Biochemist: The target is LolA from Terasakiella, a carrier protein that delivers lipoproteins to the outer membrane. The binder is a 68-residue minibinder.

Target sequence: MRFLIIIAFLFMSSMTQAQERPIKLKENEALSGTFSQKRFLSGFDHPITSEGEFYFEKTKGLIWKTSSPFETELRINKTGMSQSVGGQATIEVSTSQFPALKTLHDVLSLSMQGQWGLLEEKFEAKLTPLETGWSLSFQAPKDAPFKSIYLKGAKHLKKLIIVKPEGDKDVINFNNQTVLQVE

Starting binder: MSVLEKIMYLNYFNGPGPGANASDPEVKEKYIKEYEELIEELEKEEKTEDVENKIKFLKVVIKLIKEQ

The predicted pose of the binder on its target:
């Protein structure tokens, strides 16, 4: 009986940790990288593919530049969003006009900062350990423009999946990530 | 769902940017139709600078989709 208790305690201890820890951005650091995205539409066999670059700072937010199939720039922070298309037209949206933007900003900001514990707290979700890193998933509130979100990462965010209420899905892979100094 | 929320849904929560830039002709036609319907809805609203900017934005997106 004493031997079995010791084995159970050691076994429980060894199951508690993923081997890789997230890199947390310092106050004067930024994250840059590339992305590829597939959008799956109900009723169509082939996804829409797009690709580009991103740059994130804690204070200035996210810049998301699509280069293919054509050029767009999305800027998102805690107060709003702007999007330009082909350098010809811009739309601006505040979080007061569309509160779901704050949710999306928080998901992207905290995951890119490596603040996965804060994501657990904010969305009342639990990280799942994987062989190399971890995942997190949660369901959207009733009024959100998405049904569920899935995140996967190791040192950095690696994958984001957004499922929409009508069943369309975006799968975004992140690559070539570099931590930069910001003055 | 408001027109702003529909624009955000098509552009933001459907992925980065205009998101509708597929080489598949049926997908292009789907997105062009959806953007044209949003323009029709915006044309029913009071003409403000904000409404006019949204219409211009959607027209540019449609133009770029057609030029692929």
């Amino acid at each position: 009986m004493r031997f079995l208790i010791i084995i159970a305690f050691l076994f429980m201890s060894s199951m508690t940790q993923a081997q890789e820890r997230p890199i947390k951005l310092k106050e004067n650091e930024a994250l840059s990288g590339t992305f590829s995205q597939k959008r799956f539409l109900s009723g169509f066999d082939h996804p829409i593919t797009s690709e580009g670059e991103f740059y994130f700072e804690k204070t200035k937010g996210l810049i998301w530049k699509t280069s293919s199939p054509f050029e767009t720039e999305l800027r998102i922070n805690k107060t709003g969003m702007s999007q330009s298309v082909g350098g010809q037209a811009t739309i601006e949206v505040s979080t007061s006009q569309f509160p779901a933007l704050k949710t999306l900003h928080d998901v992207l900001s905290l995951s890119m900062q490596g603040q996965w514990g804060l994501l657990e707290e904010k969305f009342e979700a639990k990280l799942t350990p994987l062989e190399t890193g971890w995942s997190l998933s949660f369901q959207a509130p009733k009024d959100a423009p998405f049904k569920s979100i899935y995140l996967k990462g190791a040192k950095h965010l690696k994958k984001l999946i957004i499922v929409k209420p009508e069943g369309d899905k975006d799968v975004i892979n992140f690559n070539n990530q570099t931590v930069l100094q910001v003055e | 769902m408001s027109v702003l929320e529909k624009i955000m849904y098509l552009n933001y929560f459907n992925g980065p940017g205009p998101g509708a830039n597929a080489s598949d002709p049926e997908v292009k036609e789907k997105y062009i139709k959806e953007y044209e319907e949003l323009i029709e809805e915006l044309e029913k609203e009071e003409k403000t600078e904000d409404v006019e900017n949204k219409i211009k934005f959607l027209k540019v997106v449609i133009k770029l989709i057609k030029e692929q």

Where do they meet?

Structural biologist: Along LolA's strands and the adjoining loops and helices, where hydrophobic side chains mix with polar and charged ones. All structures and outcomes here are computed predictions, untested by experiment. Each mutant is compared with the parent sequence, meaning the best design so far.

Biochemist: Is isoleucine in place of Phe13 an improvement?

Structural biologist: No, it's a large predicted step backward. In binder helix 1, Phe13 rests against target Leu104 and Pro145. The mutant cannot be placed reliably, so perhaps this interface needs the ring's broad surface.

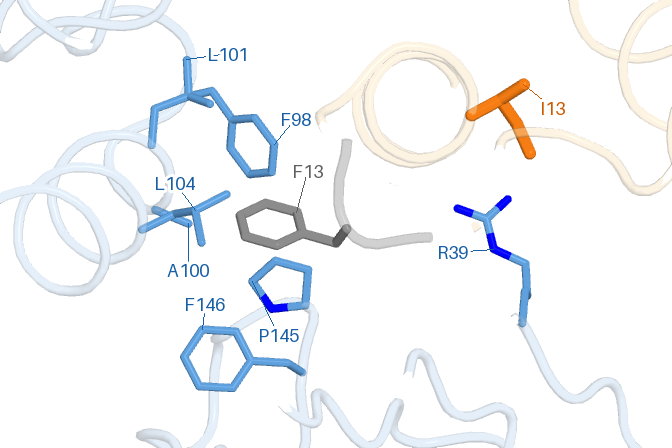
Isoleucine replacing Phe13, overlaid near target Leu104 and Pro145, with the old side chain gray, the new orange and target residues blue. Throughout, dashed lines are the polar contacts of just the one model drawn; the description keeps to bonds found in a majority of the models.

Biochemist: Does asparagine in place of Met8 give a tighter hold?

Structural biologist: Seemingly not; the modelled grip loosens sharply. Met8, also in helix 1, nestles among target Met81, Val93 and Phe98. No dependable arrangement emerges, possibly because a short amide covers that greasy patch poorly here.

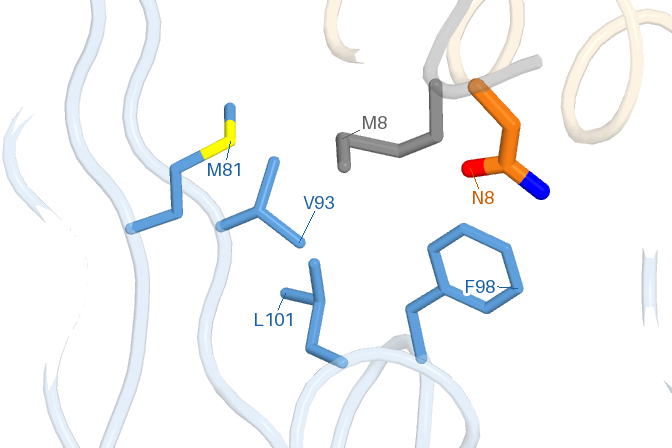
Asparagine replacing Met8, overlaid near target Met81, Val93 and Phe98.

Biochemist: Where does a mutant land with glycine in place of Asn11, phenylalanine in place of Ala20 and leucine in place of Tyr31?

Structural biologist: Far below the parent sequence in the predictions, with its placement uncertain. Originally, Asn11 grazes target Gln83, Ala20 has no regular partner, and Tyr31 meets target Leu41 and Ile48. Glycine may destabilize helix 1, but the swaps' effects are inseparable.

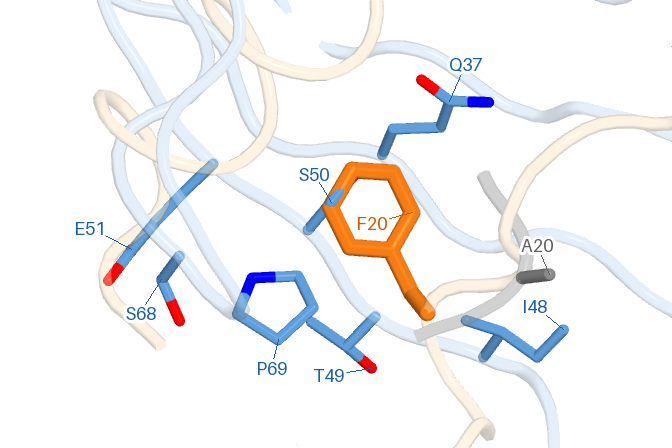
Phenylalanine replacing Ala20, overlaid near target Ile48, Ser50 and Pro69.

Biochemist: True or false: binding suffers with phenylalanine in place of Tyr31, serine in place of Phe57 and arginine in place of Gln68.

Structural biologist: True, predicted binding is far worse, and no clear docking remains. Phe57, in helix 4, spans target Gln83, Val85, Ala89, Thr90 and Ile91, whereas Gln68 only skims a target loop. Shrinking that ring to serine is a plausible cause, though either other swap could contribute.

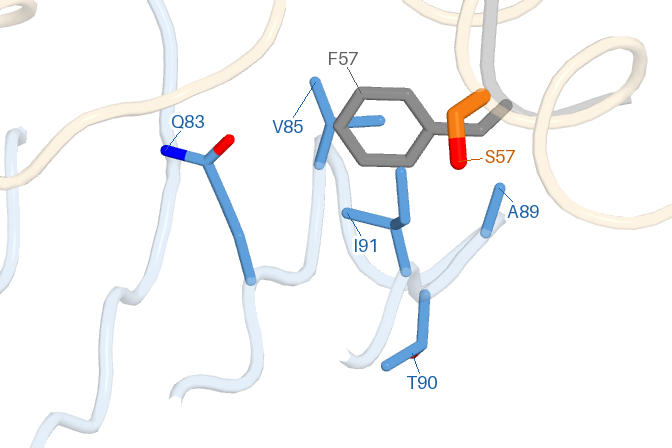
Serine replacing Phe57, overlaid near target Gln83, Val85 and Ile91.

Biochemist: What happens with phenylalanine in place of Tyr12?

Structural biologist: Predicted binding increases, and this becomes the parent sequence. The helix 1 ring keeps target Leu74, Ile76 and Leu104 but leaves Met81 and Leu101, while its backbone gains a hydrogen bond to target Arg39. Such a hydrophobic pocket probably prefers not to bury a hydroxyl.

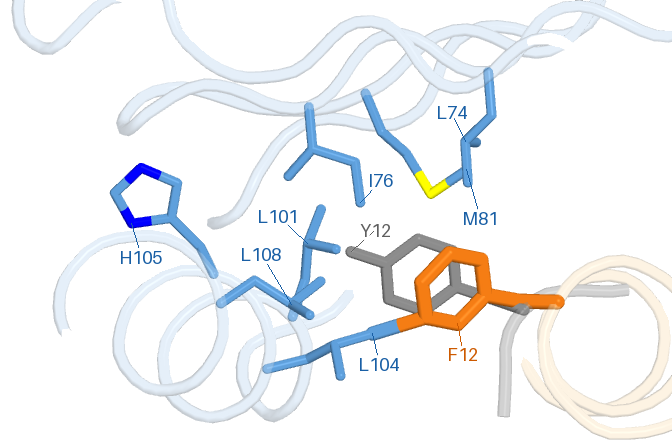
Phenylalanine replacing Tyr12 among target Leu74, Ile76 and Leu104.

Biochemist: Do glutamate in place of Asn14, alanine in place of Pro18 and phenylalanine in place of Lys56 improve on that?

Structural biologist: No, the prediction is a step backward. Binder positions 14 and 18 lose target Arg39 and Ile48, respectively. Lys56 brushes target Gln88 and Ala89, but Phe56 meets target Phe44, His46 and Ile48, with the binder sitting differently. The added ring may favor a competing orientation.

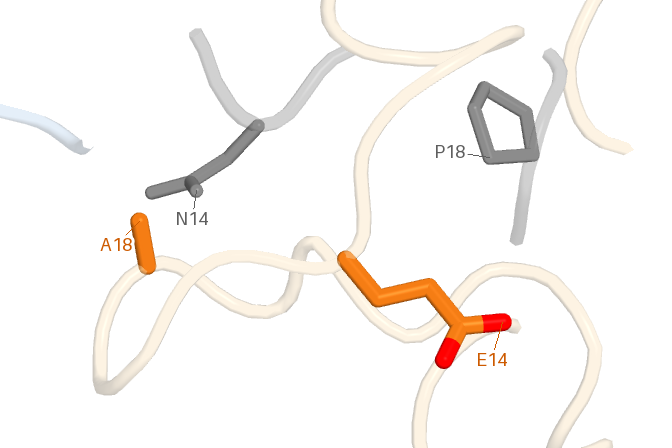
Glutamate replacing Asn14 and alanine replacing Pro18, with the old binder overlaid on the new pose.

Biochemist: Is the hold tighter with arginine in place of Met8, aspartate in place of Pro18 and leucine in place of Glu26?

Structural biologist: Seemingly not; the computed grip is much looser, with no trustworthy placement. In the parent sequence, Met8 occupies its greasy patch, Pro18 touches target Ile48 and Glu26 touches target Phe44. New charges beside nonpolar surfaces may be costly, though no swap is isolated.

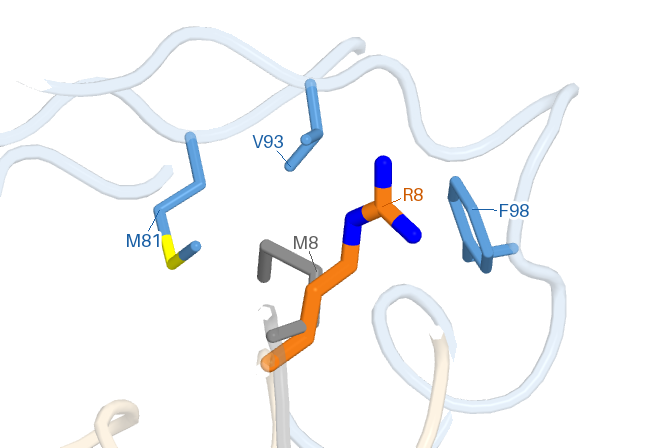
Arginine replacing Met8 near target Met81, Val93 and Phe98.

Biochemist: Where do valine in place of Asn11, alanine in place of Pro18 and asparagine in place of Gln68 leave the design?

Structural biologist: Above the parent sequence, by prediction, so all three carry forward. Position 11 loses its backbone hydrogen bond to target Gln83, Ala18 only grazes target Arg39 and Ile48, and the binder's last residue moves from target Phe70 to Pro69. These contacts hardly explain the gain, although binder Phe12 also trades target Leu104 for Ser82 and Gln83.

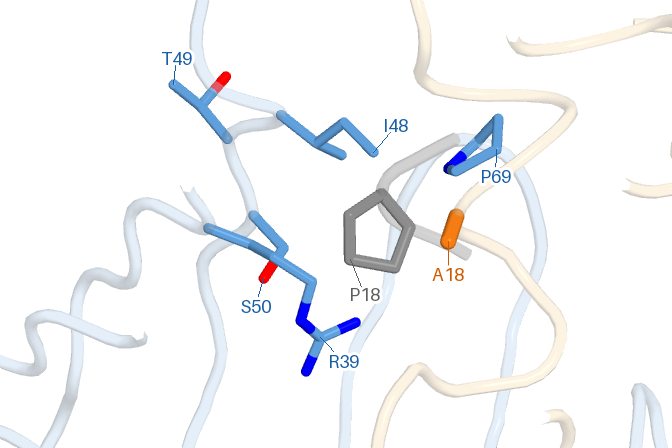
Alanine replacing Pro18 near target Arg39 and Ile48.

Biochemist: True or false: asparagine in place of Glu26 weakens binding.

Structural biologist: False; it's expected to bind about as well, and the parent sequence stays. Either side chain in helix 3 just brushes target Phe44, suggesting the charge matters little.

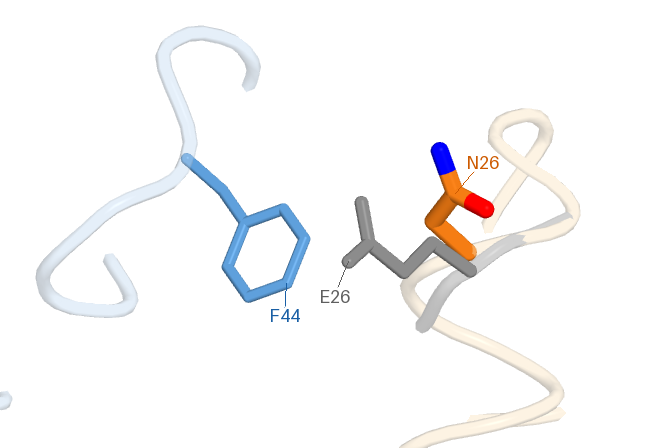
Asparagine replacing Glu26 beside target Phe44.

Biochemist: Suppose there's asparagine in place of Leu4, leucine in place of Ile7 and glutamate in place of Asn14. What happens?

Structural biologist: Computed binding increases, and these helix 1 swaps are kept. Position 4 lets go of target Val93, Gln97 and Phe98, while position 7 stays marginal. Glu14 retains target Arg39 but loses asparagine's hydrogen bond to target Lys164. An acid may suit those basic neighbors, and binder Phe12 and Phe13 both gain target Leu101, but no single swap earns the credit.

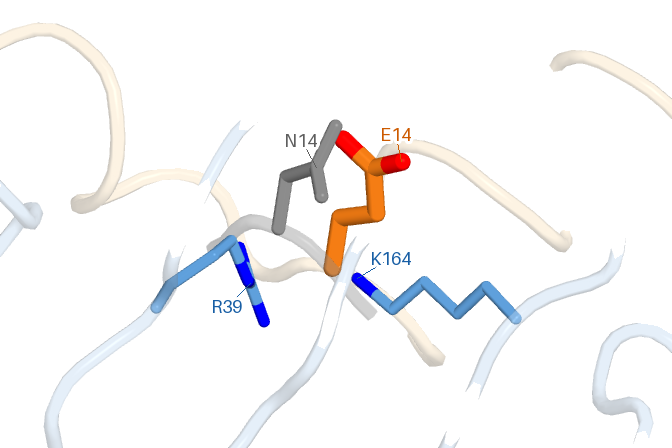
Glutamate replacing Asn14 near target Arg39 and Lys164.

Biochemist: Are asparagine in place of Met8, isoleucine in place of Phe13 and leucine in place of Val60 an improvement together?

Structural biologist: Yes, a predicted improvement, giving a new parent sequence. Asn8 keeps target Phe98 but loses Val93. Ile13 keeps target Leu101 and Pro145, loses Leu104 and Lys164, and adds a backbone hydrogen bond to Arg39. Leu60 holds target Val85 and Gln88 but loses Ala89. The first two swaps each fare badly in the starting binder, so Leu60 or the intervening changes presumably alter what fits.

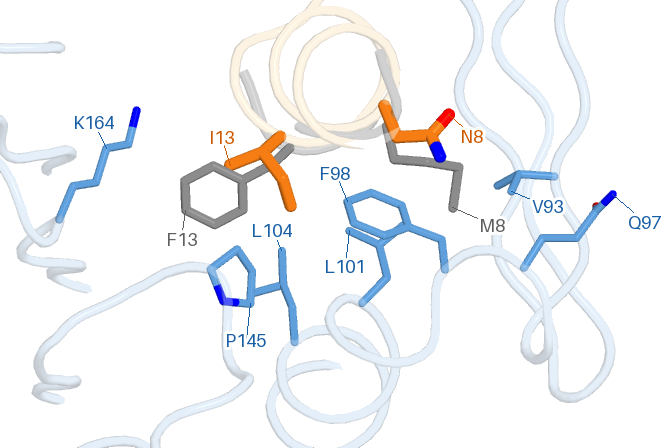
Isoleucine replacing Phe13 and asparagine replacing Met8 near target Phe98, Leu101 and Pro145.

Biochemist: Does it grip harder with isoleucine in place of Phe12, phenylalanine in place of Pro16 and asparagine in place of Asp24?

Structural biologist: Seemingly not; the predicted hold weakens greatly and the binder shifts. Ile12 keeps only target Met81, Phe98 and Leu101 from the ring's extensive pocket. Loop position 16 leaves target Thr72, Gln83 and Val85 for Trp64, Leu74, Ile76 and Leu104, and position 24 loses its hydrogen bond to target His46. The new ring apparently cannot make up for these losses.

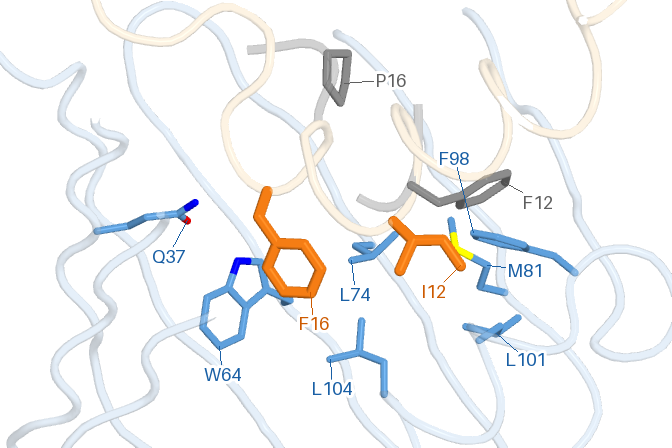
Isoleucine replacing Phe12 and phenylalanine replacing Pro16 near target Trp64, Leu74 and Met81.

Biochemist: Where does it land with isoleucine in place of both Leu7 and Val11, and tyrosine in place of Glu14?

Structural biologist: Far below the parent sequence, as modelled, with no settled position. Leu7 is peripheral, but Val11 sits against target Gln83, and Glu14 by now forms a salt bridge with target Lys164. Lost charge pairing or added bulk could be responsible.

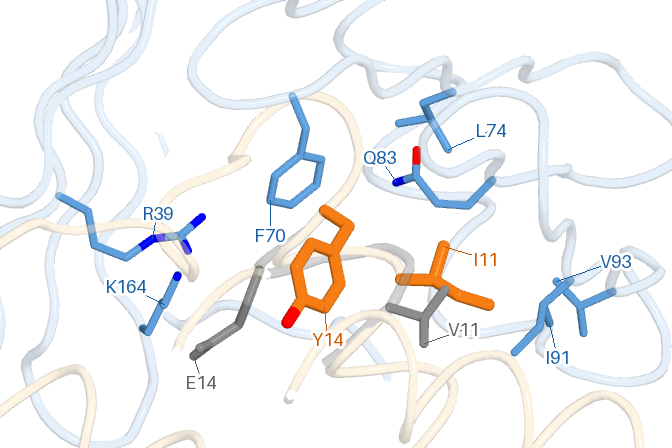
Tyrosine replacing Glu14 and isoleucine replacing Val11, overlaid near target Arg39, Gln83 and Lys164.

Biochemist: True or false: leucine in place of Val61 costs binding.

Structural biologist: False; predicted binding is similar, and valine stays. Both helix 4 residues merely skim target Val85, so the extra carbon seems to offer little.

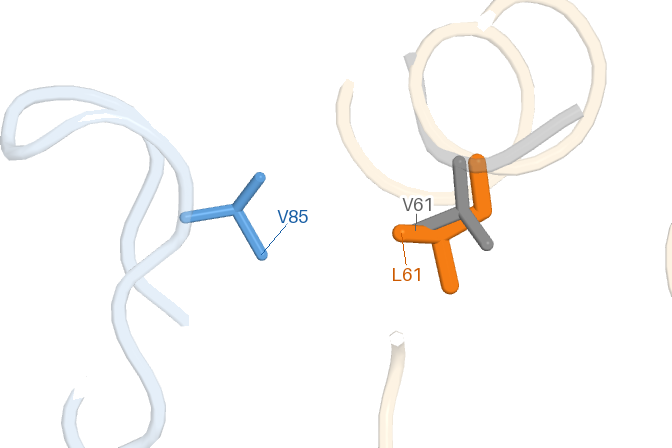
Leucine replacing Val61 beside target Val85.

Biochemist: What does arginine in place of Tyr31 do?

Structural biologist: Predicted binding drops steeply, leaving no reliable complex. Tyr31, in helix 3, leans on target Ile48, a nonpolar partner probably better served by a ring than by a flexible, charged chain.

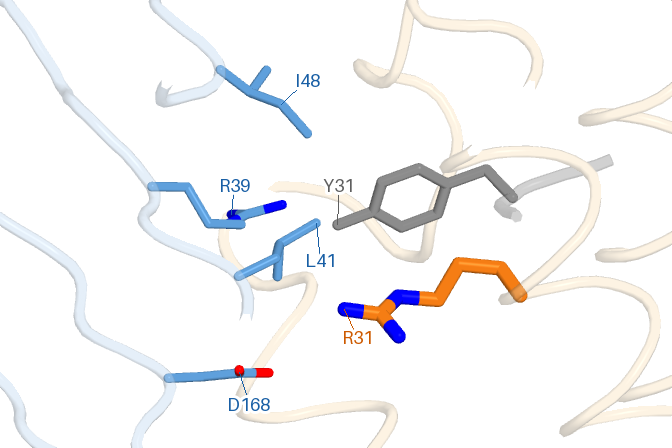
Arginine replacing Tyr31 near target Arg39, Leu41 and Ile48.

Biochemist: Is isoleucine in place of each of Glu26, Phe57 and Leu64 an improvement?

Structural biologist: No, it's a large computed setback, with the docking unresolved. Glu26 scarcely reaches target Phe44, but Phe57 covers the target strands around Val85 and Ile91, and Leu64 meets target Phe70. Isoleucine, branched close to the backbone, may fit these helical sites poorly, though the blame cannot be divided.

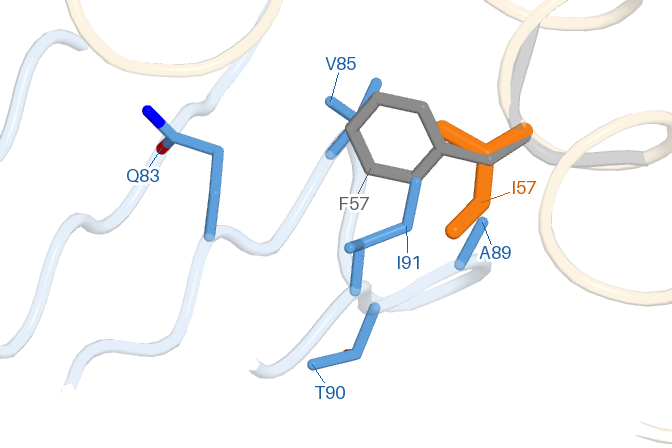
Isoleucine replacing Phe57, overlaid near target Gln83, Val85 and Ile91.

Biochemist: Which design is best overall?

Structural biologist: The current parent sequence, predicted to bind far better than the start, with a confidently modelled interface. It carries Asn4, Leu7, Asn8, Val11, Phe12, Ile13, Glu14, Ala18, Leu60 and Asn68.

Final binder: MSVNEKLNYLVFIEGPGAGANASDPEVKEKYIKEYEELIEELEKEEKTEDVENKIKFLKLVIKLIKEN

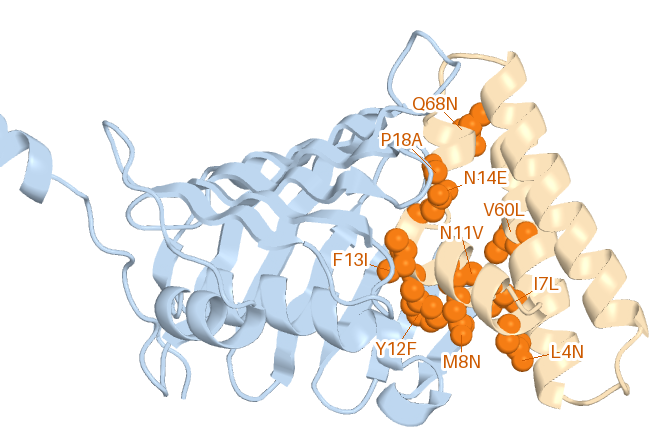
The final complex, with LolA pale blue, the binder pale orange and side chains that differ from the start as orange spheres.

Biochemist: So what does this target want from a binder?

Structural biologist: The predictions favor phenylalanine at binder position 12, in the hydrophobic pocket around target Leu74, Met81 and Phe98. That is the only gain traced to a single swap. Nearby, they favor a nonpolar residue at 13, backbone hydrogen bonds to target Arg39 and Gln83, and probably an acid at 14 facing target Lys164. Binder Tyr31 and Phe57 supply rings against the target's strands, supported by nonpolar Val27, Leu60 and Leu64.

They disfavor arginine at 31 and, less certainly because the swaps come in groups, losing the rings at 12 or 57 or adding rings at 14, 16, 20 or 56. Positions 26 and 61 tolerate modest changes, while the best choice at 8 and 13 depends on the rest of the binder.